Antibody Fv variants against the UPF0235 protein Pden_2174

The target is the alphaproteobacterial UPF0235 protein Pden_2174: MTDLSHLARPGAEIAVRVTPRASRNAVILDGEAIRVTVTTVPEDGKANAAVVKLLAKALGVAKSRLVLVRGATARDKLFRID

The starting Fv, numbered sequentially along its heavy (H:) and light (L:) chains, is: VH: QVQLQESGPGLVKPSETLSLTCTVSGFSISESAWHWVRQAPGKGLEWLGVIFGKIFTPYNTPFTSRLTISVDTSKNQFSLKLSSVTAADTAVYYCARHVLRALDHWGQGTLVTVSS VL: EIVLTQSPDFQSVTPKEKVTITCRASQSVESYLHWYQQKPDQSPKLLIKHADELESGIPSRFSGSGSGTDFTLTINSLEAEDAATYYCQQGYNYPLTFGQGTKLEIK

Computed backbone of the complex, before any changes:
């Protein structure tokens, strides 16, 4: 599992690129870019919930602390850690 | 398996720049974040900063104007530069690997003495 | 900055006794509190991460507990090799900070 916990501080903003319908659920570092792959279809809510679960685990924070700030229906998403 | 080793001059003159390198073996430097911590003789541990990639480099507040941490992925190394040193910067300097905001592997430490 | 205050600063202990060291944070660090052992002339060694997770290779006589602001490191049956200085460290927010240390000596 990828360790992104160095990024986790109150108020931090985390940008990710999401790939739905992937072969596996993963958080991937590509240089300094964060990609999240999910096996779920790109229906609103389902993909976002899967992304939140994976990203929260990688950051080492509770899921409830991740707030989607931008990109609810887009593959480029911005989260804030409350 | 993962090993970290600090290297650099053990003696630095006041007002000059302290420069250290940490060589990482058994693990790719690009897959984690990396810390510098120091310990003045007989004193406790003081966190200096962390680096991830090229641009994520939080530093401890007293050091923000003097400290630079950088990474060289081709050599699997990261480095510390501390400018304008005084005797107060005399310490053992440690490099360490990040895991879920703890430091799970440490180098053996290198003493740097600031003296005329 | 989150200040960590350890207690006691120093303790002289008989082998086989139970030792308790406390760490108090100036604000909640949730469970992001870690413990290190440092023997003389050695680098620190991670013992416990996230308040209560024993690091691989660390003897089971070591344990940790707590959350929020109050944390405890316990050594159930002290061994002579446990003579060292112990530090807590918070990983909740930058800058990362350490407690001032607790030195254990063996009687």
């Amino acid at each position: 599992m990828t360790d992104l916990s160095h990024l986790a501080r109150p108020g931090a903003e985390i940008a990710v690129r999401v790939t739905p319908r992937a072969s596996r659920n993963a958080v991937i570092l590509d240089g300094e870019a964060i990609r999240v792959t999910v096996t779920t279809v790109p229906e609103d809510g389902k993909a976002n919930a899967a992304v939140v679960k994976l990203l929260a685990k990688a950051l080492g924070v509770a899921k409830s602390r991740l707030v989607l700030v931008r990109g609810a229906t887009a593959r480029d998403k911005l989260f804030r850690i409350d | 398996q993962v090993q970290l080793q600090e290297s650099g001059p053990g003696l630095v003159k006041p007002s000059e720049t302290l420069s250290l390198t940490c060589t990482v073996s058994g693990f790719s430097i690009s897959e984690s974040a990396w810390h510098w911590v120091r310990q003045a003789p007989g004193k406790g541990l003081e966190w200096l900063g962390v680096i991830f990639g090229k641009i994520f480099t939080p530093y401890n507040t007293p050091f923000t104007s003097r400290l630079t941490i950088s990474v060289d992925t081709s050599k699997n190394q990261f480095s510390l530069k501390l400018s304008s040193v005084t005797a107060a910067d005399t310490a053992v300097y440690y490099c360490a690997r990040h895991v879920l905001r703890a430091l799970d592997h440490w180098g053996q430490g290198t003493l740097v003495t600031v003296s005329s | 900055e989150i200040v960590l205050t350890q207690s006691p600063d120093f303790q002289s202990v008989t082998p086989k006794e139970k030792v308790t060291i406390t760490c108090r944070a100036s604000q909640s660090v949730e469970s992001y509190l870690h413990w290190y052992q440092q023997k003389p002339d050695q680098s620190p060694k991670l013992l416990i991460k996230h308040a209560d997770e024993l690091e691989s290779g660390i003897p089971s006589r070591f344990s940790g507990s707590g959350s929020g602001t109050d944390f405890t490191l316990t050594i159930n049956s002290l061994e002579a090799e446990d003579a060292a200085t112990y530090y807590c460290q918070q990983g909740y927010n930058y800058p990362l900070t350490f407690g001032q240390g607790t030195k254990l000596e063996i009687k």

All structures and outcomes here are computed rather than measured, with each change judged by how a model rates the predicted interface.

Round 1 tries H:S32A/H:H98N. H:Ser32 has no consistent target contact, while H:His98 hydrogen-bonds to target Ser5 and the backbone of His6, against which it also packs. The pair is predicted to weaken binding. The model cannot place the variant confidently; the shorter asparagine may fail to reproduce the histidine's bonds.

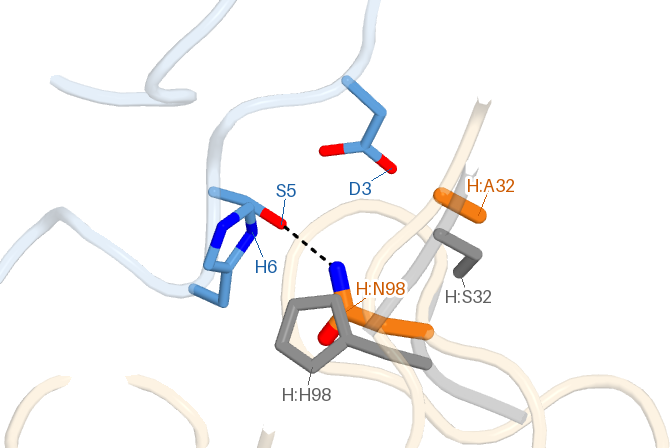
H:S32A/H:H98N is shown near target Asp3, Ser5 and His6, with old side chains gray, new ones orange and target residues blue. In every panel, a dashed line is a polar contact in that particular model; some don't hold up in repeat predictions, and the text doesn't count them.

Round 2 makes H:V99R in CDR-H3, where the valine only grazes target Asp3 and Ser5. The modelled interaction gets much stronger, and this variant replaces the start as the incumbent. Arginine brushes the same residues and Met1, while H:Arg101 loses a hydrogen bond to the target Leu59 backbone. These light contacts do not explain so large a gain, though a positive charge near Asp3 plausibly helps.

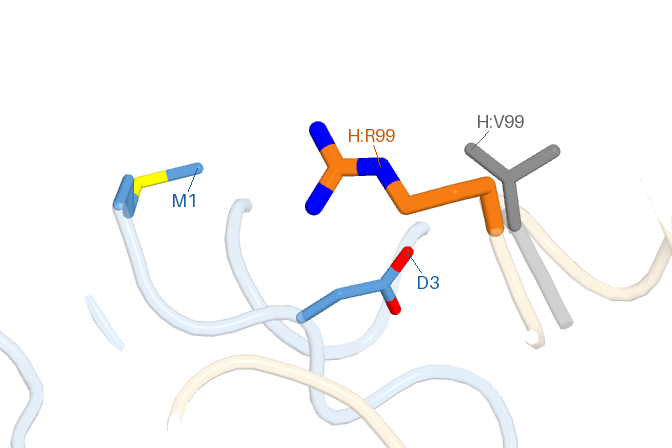
H:V99R is shown beside target Met1 and Asp3.

In round 3, H:R99N/L:Y32D replaces that arginine and a tyrosine that skims target Gly60. The variant ranks far lower. H:Asn99 grazes only Asp3, and L:Asp32 finds no steady partner. Losing the positive charge near Asp3 is a likely cost, but the new light-chain acid could also contribute.

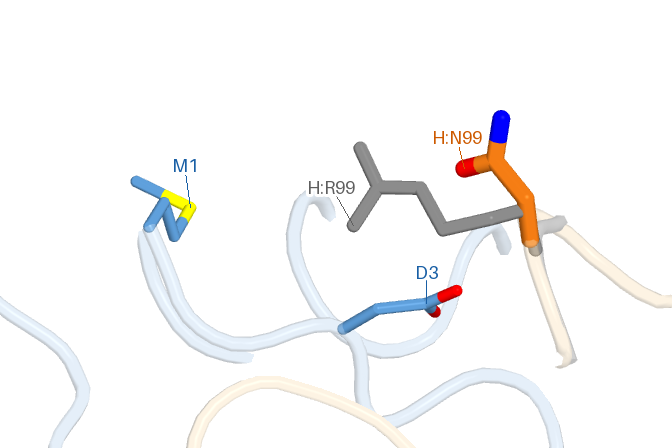
H:R99N appears with target Met1 and Asp3.

Round 4 tests H:E31K/H:H98N. H:Glu31 has no stable contact at this stage, whereas H:His98 bonds to target Ser5 and His6. By the model, the variant is far less likely to bind. It has no reliable docked position, as in round 1, which casts suspicion on the shared loss of histidine.

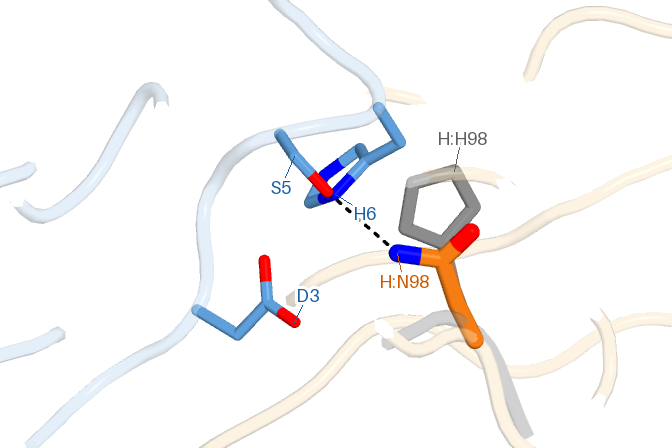
H:H98N is drawn with target Asp3, Ser5 and His6.

Round 5 combines H:S30N/H:F56S. The serine lightly touches target Leu29, and the phenylalanine lies against His6 and Leu7 in a target helix. The pair is predicted to strengthen binding and is carried forward. H:Asn30 and H:Ile55 now both pack against Leu29, on a target strand, while H:Ser56 makes no lasting contact. Better coverage of the leucine may outweigh the lost aromatic packing.

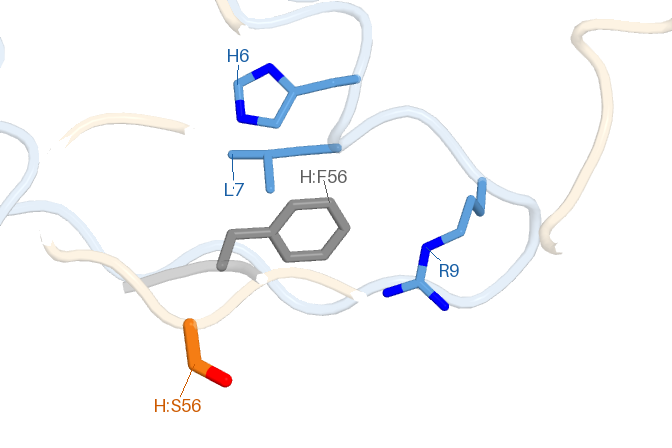
H:F56S is shown with target His6, Leu7 and Arg9.

Round 6 alters CDR-H2 with H:G53F/H:I55V. The glycine just reaches target Leu29, and the isoleucine packs against Leu29, Glu32 and Ile34. The modelled interaction gets much weaker. H:Phe53 meets target Gly31, but H:Val55 keeps only Glu32. The heavy chain also loses other contacts with Thr2, Asp3 and Leu29, although the light chain gains some at Gly60 and Pro10. The added ring may displace the loop, and valine may be too short for the hydrophobic patch.

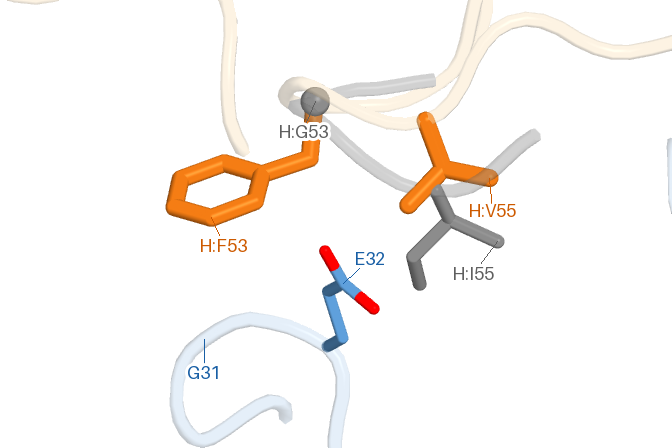
H:G53F/H:I55V is shown near target Gly31 and Glu32, with the old binder laid onto the new pose.

Round 7 introduces H:N30W/L:Y92H, at residues resting on target Leu29 and Pro10, respectively. This variant ranks lower than the incumbent. Both contacts persist, and the tryptophan also reaches target Gly31, so the contacts offer no clear reason for the decline.

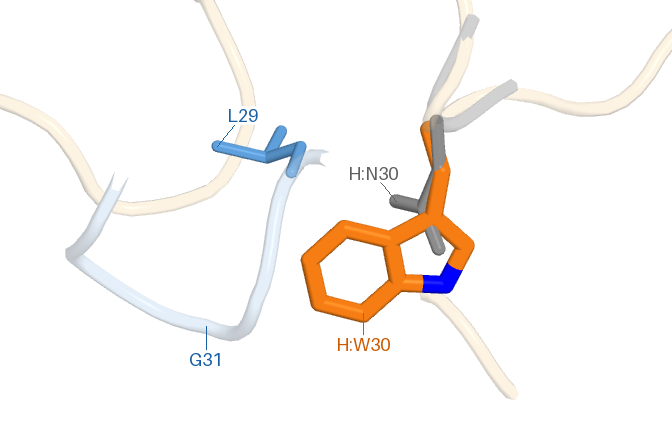
H:N30W appears beside target Leu29 and Gly31.

Round 8 brings H:E31S/H:K54Y. H:Glu31 now shares a backbone-to-backbone hydrogen bond with target Asp3, and H:Lys54 brushes target Gly31 and Glu32. Binding is predicted to weaken. The backbone bond survives, and tyrosine makes the same glancing contacts as lysine. Removing a positive charge near Glu32 is one possible cause.

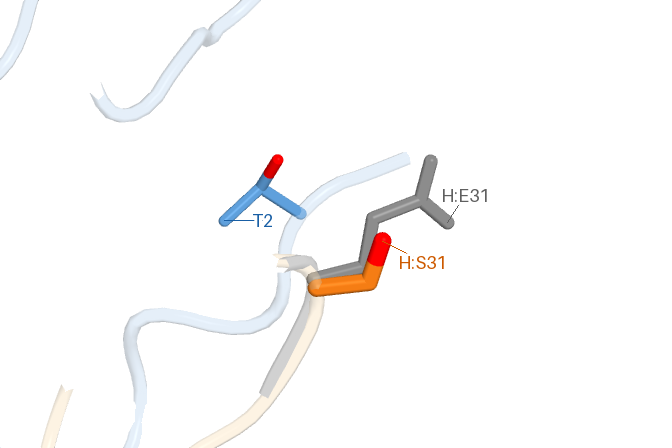
H:E31S is drawn next to target Thr2.

Round 9 makes H:F52V/H:H98G. The phenylalanine sits among target Thr2, Leu4, His6, Leu29 and Ile34, and the histidine engages Ser5 and His6. The model finds binding far less likely and settles on no dependable complex. Valine presumably cannot span the target's N-terminal segment and strands as the ring does, and glycine has no side chain to bond with, though neither effect is isolated.

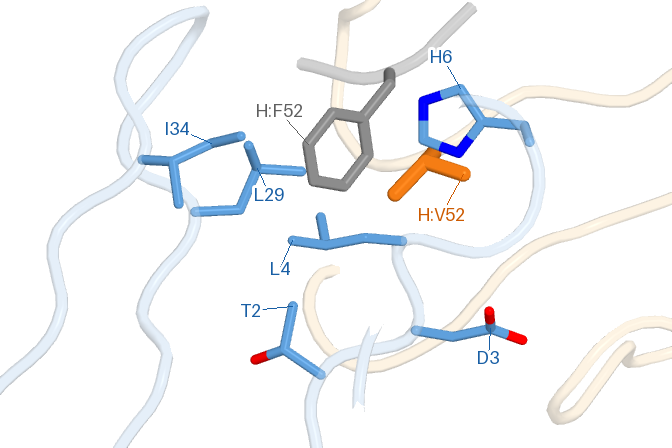
H:F52V is shown among target Thr2, Asp3, Leu4, His6, Leu29 and Ile34.

In round 10, H:A33Q/H:H98N changes two residues that pack against target His6, the histidine also supplying hydrogen bonds. The result ranks far lower, and its placement is uncertain. Glutamine may crowd a space suited to alanine, compounding the histidine's removal.

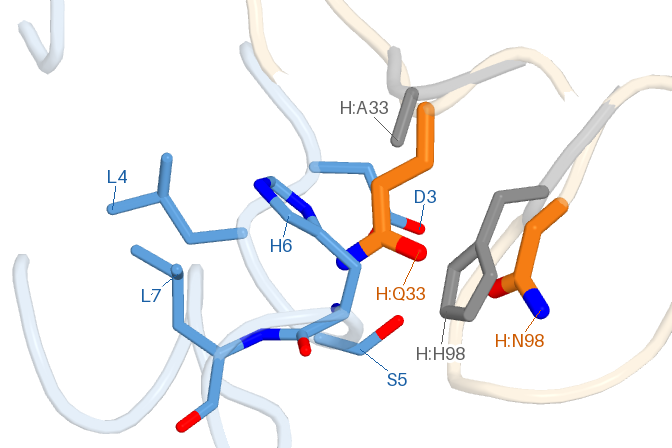
H:A33Q/H:H98N is shown along target Asp3 through Leu7, with the variant laid onto the earlier design's pose.

Round 11 tries H:E31L/H:K54R, at the glutamate whose backbone bonds to target Asp3 and the lysine that skims Gly31 and Glu32. Predicted binding is essentially unchanged, so the incumbent stays. Leucine keeps the bond and adds packing against target Thr2, while arginine preserves the light contacts and the charge. A main-chain bond can accommodate different side chains, which may explain the tolerance.

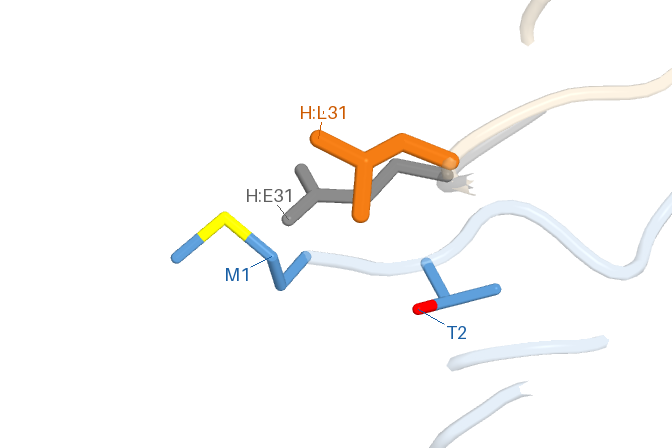
H:E31L appears with target Met1 and Thr2.

Round 12 tests H:E31K/H:R101K. Along with the same glutamate, it replaces an arginine that packs against target Ser5 and Ala8, bonding to Ser5 through its own backbone and also to the Ala8 backbone. The variant ranks about level and is not kept. H:Lys101 retains only the Ser5 bond. New contacts may compensate: H:Lys31 packs against target Thr2, H:Ile55 against target Ala33, and H:Arg99 bonds to the Met1 backbone.

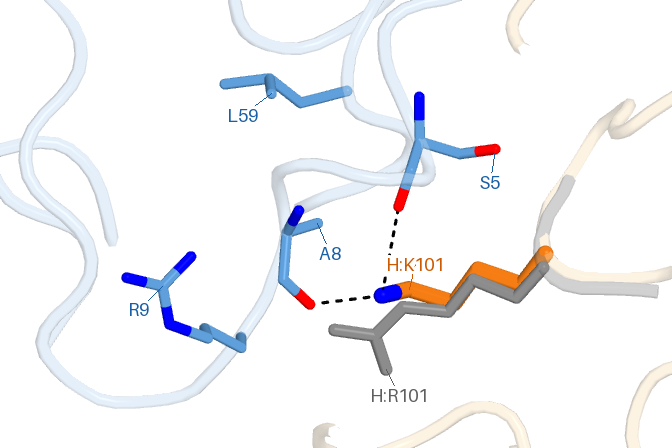
H:R101K is drawn with target Ser5, Ala8, Arg9 and Leu59.

Round 13 applies H:S56F/H:L100K. The serine has no regular partner, and the leucine's backbone hydrogen-bonds to target Asp3 and Ser5. The modelled interaction gets stronger, giving a new incumbent. H:Phe56 again covers His6 and Leu7, H:Lys100 keeps the backbone bonds, and H:Lys54 now packs against target Glu32. The restored ring and extra positive charge near Asp3 could each help. If the ring does, the gain in round 5 probably comes from H:Asn30.

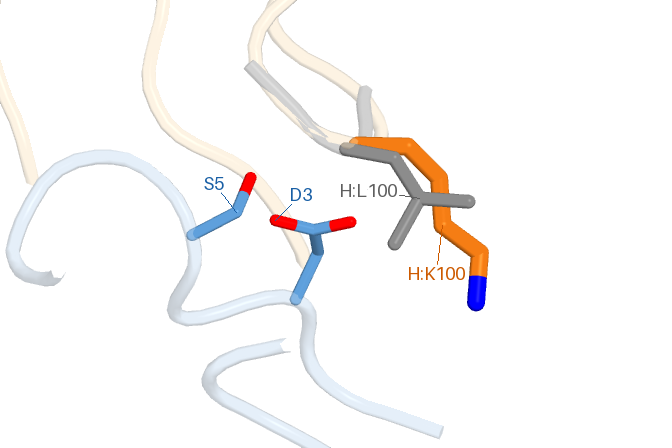
H:L100K is shown beside target Asp3 and Ser5.

Round 14 makes H:E31K/H:R99K. Both old residues engage target Asp3, the glutamate through its backbone and the arginine, in this incumbent, through packing and a salt bridge. The variant is less likely to bind, by the model. H:Lys31 keeps the backbone bond, but H:Lys99 merely grazes Asp3 and Ser5, and H:Lys54 loses its packing against Glu32. Since H:E31K appears tolerated in round 12, the arginine is the likelier loss; its broad guanidinium group may hold the carboxylate better than lysine's amine.

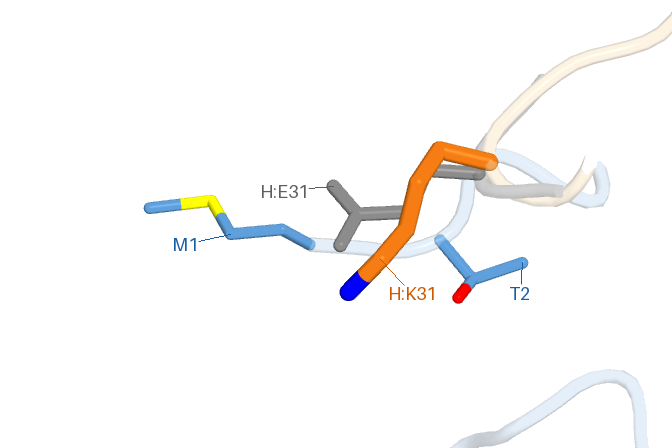
H:E31K appears near target Met1 and Thr2.

Round 15 tries H:S32R alone, at a serine in faint contact with target Asp3. The change is predicted to weaken binding. The new arginine bonds to the target Met1 backbone and packs against Asp3, but H:Arg99 loses its salt bridge and packing there, and H:Lys54 no longer rests on Glu32. The two arginines seem to compete for one aspartate.

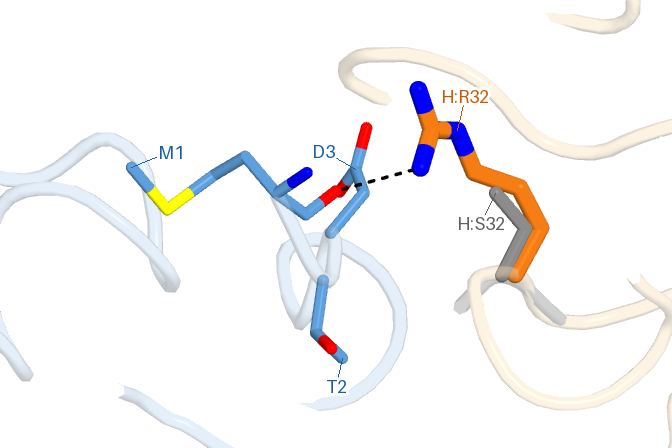
H:S32R is shown with target Met1, Thr2 and Asp3.

In round 16, H:S32G/H:F56M replaces that serine near Asp3 and the ring lying on target His6 and Leu7. The variant ranks far lower. Methionine keeps both contacts, but glycine has no steady one, and H:Asn30, H:Glu31 and H:Phe52 lose their holds on target Leu29, Asp3 and Thr2, respectively. Glycine may loosen CDR-H1, although methionine could also be a poorer fit than the ring.

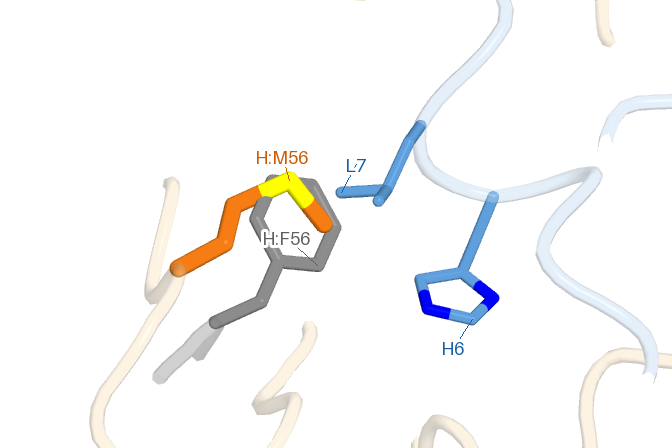
H:F56M is drawn against target His6 and Leu7.

Round 17 makes L:Y94F in CDR-L3, where the tyrosine hydrogen-bonds to the target His6 backbone and packs against Arg9. The modelled interaction gets weaker. Phenylalanine loses both interactions and only brushes His6, suggesting that the hydroxyl supplies the bond and holds the ring in place.

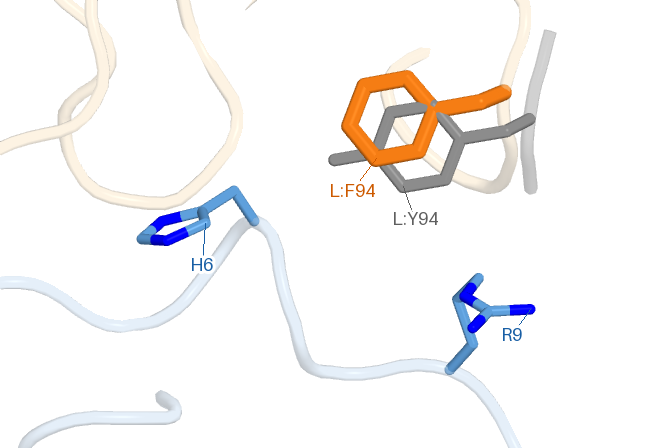
L:Y94F appears with target His6 and Arg9.

The best design overall carries H:S30N/H:V99R/H:L100K, ranks far above the start and has a confidently predicted interface: VH: QVQLQESGPGLVKPSETLSLTCTVSGFSINESAWHWVRQAPGKGLEWLGVIFGKIFTPYNTPFTSRLTISVDTSKNQFSLKLSSVTAADTAVYYCARHRKRALDHWGQGTLVTVSS VL: EIVLTQSPDFQSVTPKEKVTITCRASQSVESYLHWYQQKPDQSPKLLIKHADELESGIPSRFSGSGSGTDFTLTINSLEAEDAATYYCQQGYNYPLTFGQGTKLEIK

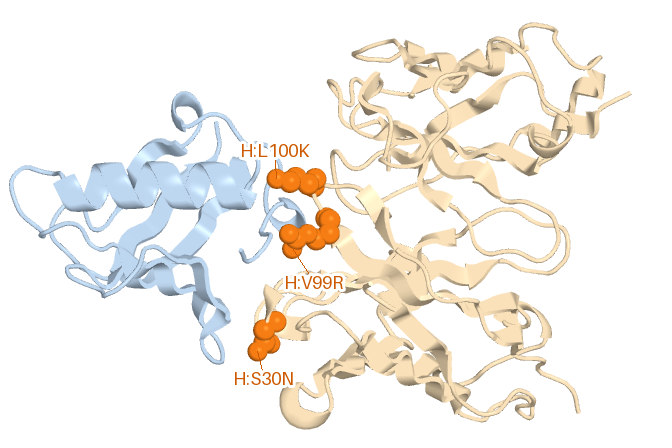
The whole final complex is shown with the target pale blue, the binder pale orange and side chains that differ from the start as orange spheres.

The predictions favor a binder that grips the target's N-terminal segment, especially Asp3, Ser5 and His6. Arginine at H:99, facing Asp3, has the clearest support. H:His98 and L:Tyr94 provide polar rings that hydrogen-bond to the His6 backbone, while small H:Ala33 and aromatic H:Phe52 and H:Phe56 surround that residue. H:Phe52 and H:Ile55 bring hydrophobic bulk to target Leu29 and Ile34, with H:Asn30 alongside. Positions H:31, H:100 and H:101 bond through their backbones and appear to allow some variety, and the favored design has positive side chains at H:54, H:100 and H:101.

The model disfavors a competing arginine at H:32 and removal of the L:Tyr94 hydroxyl. On the less direct evidence of paired changes, it also disfavors replacing H:His98 or H:Arg99, shrinking H:Phe52 or H:Ile55, enlarging H:Ala33 or H:Gly53, and putting glycine at H:32.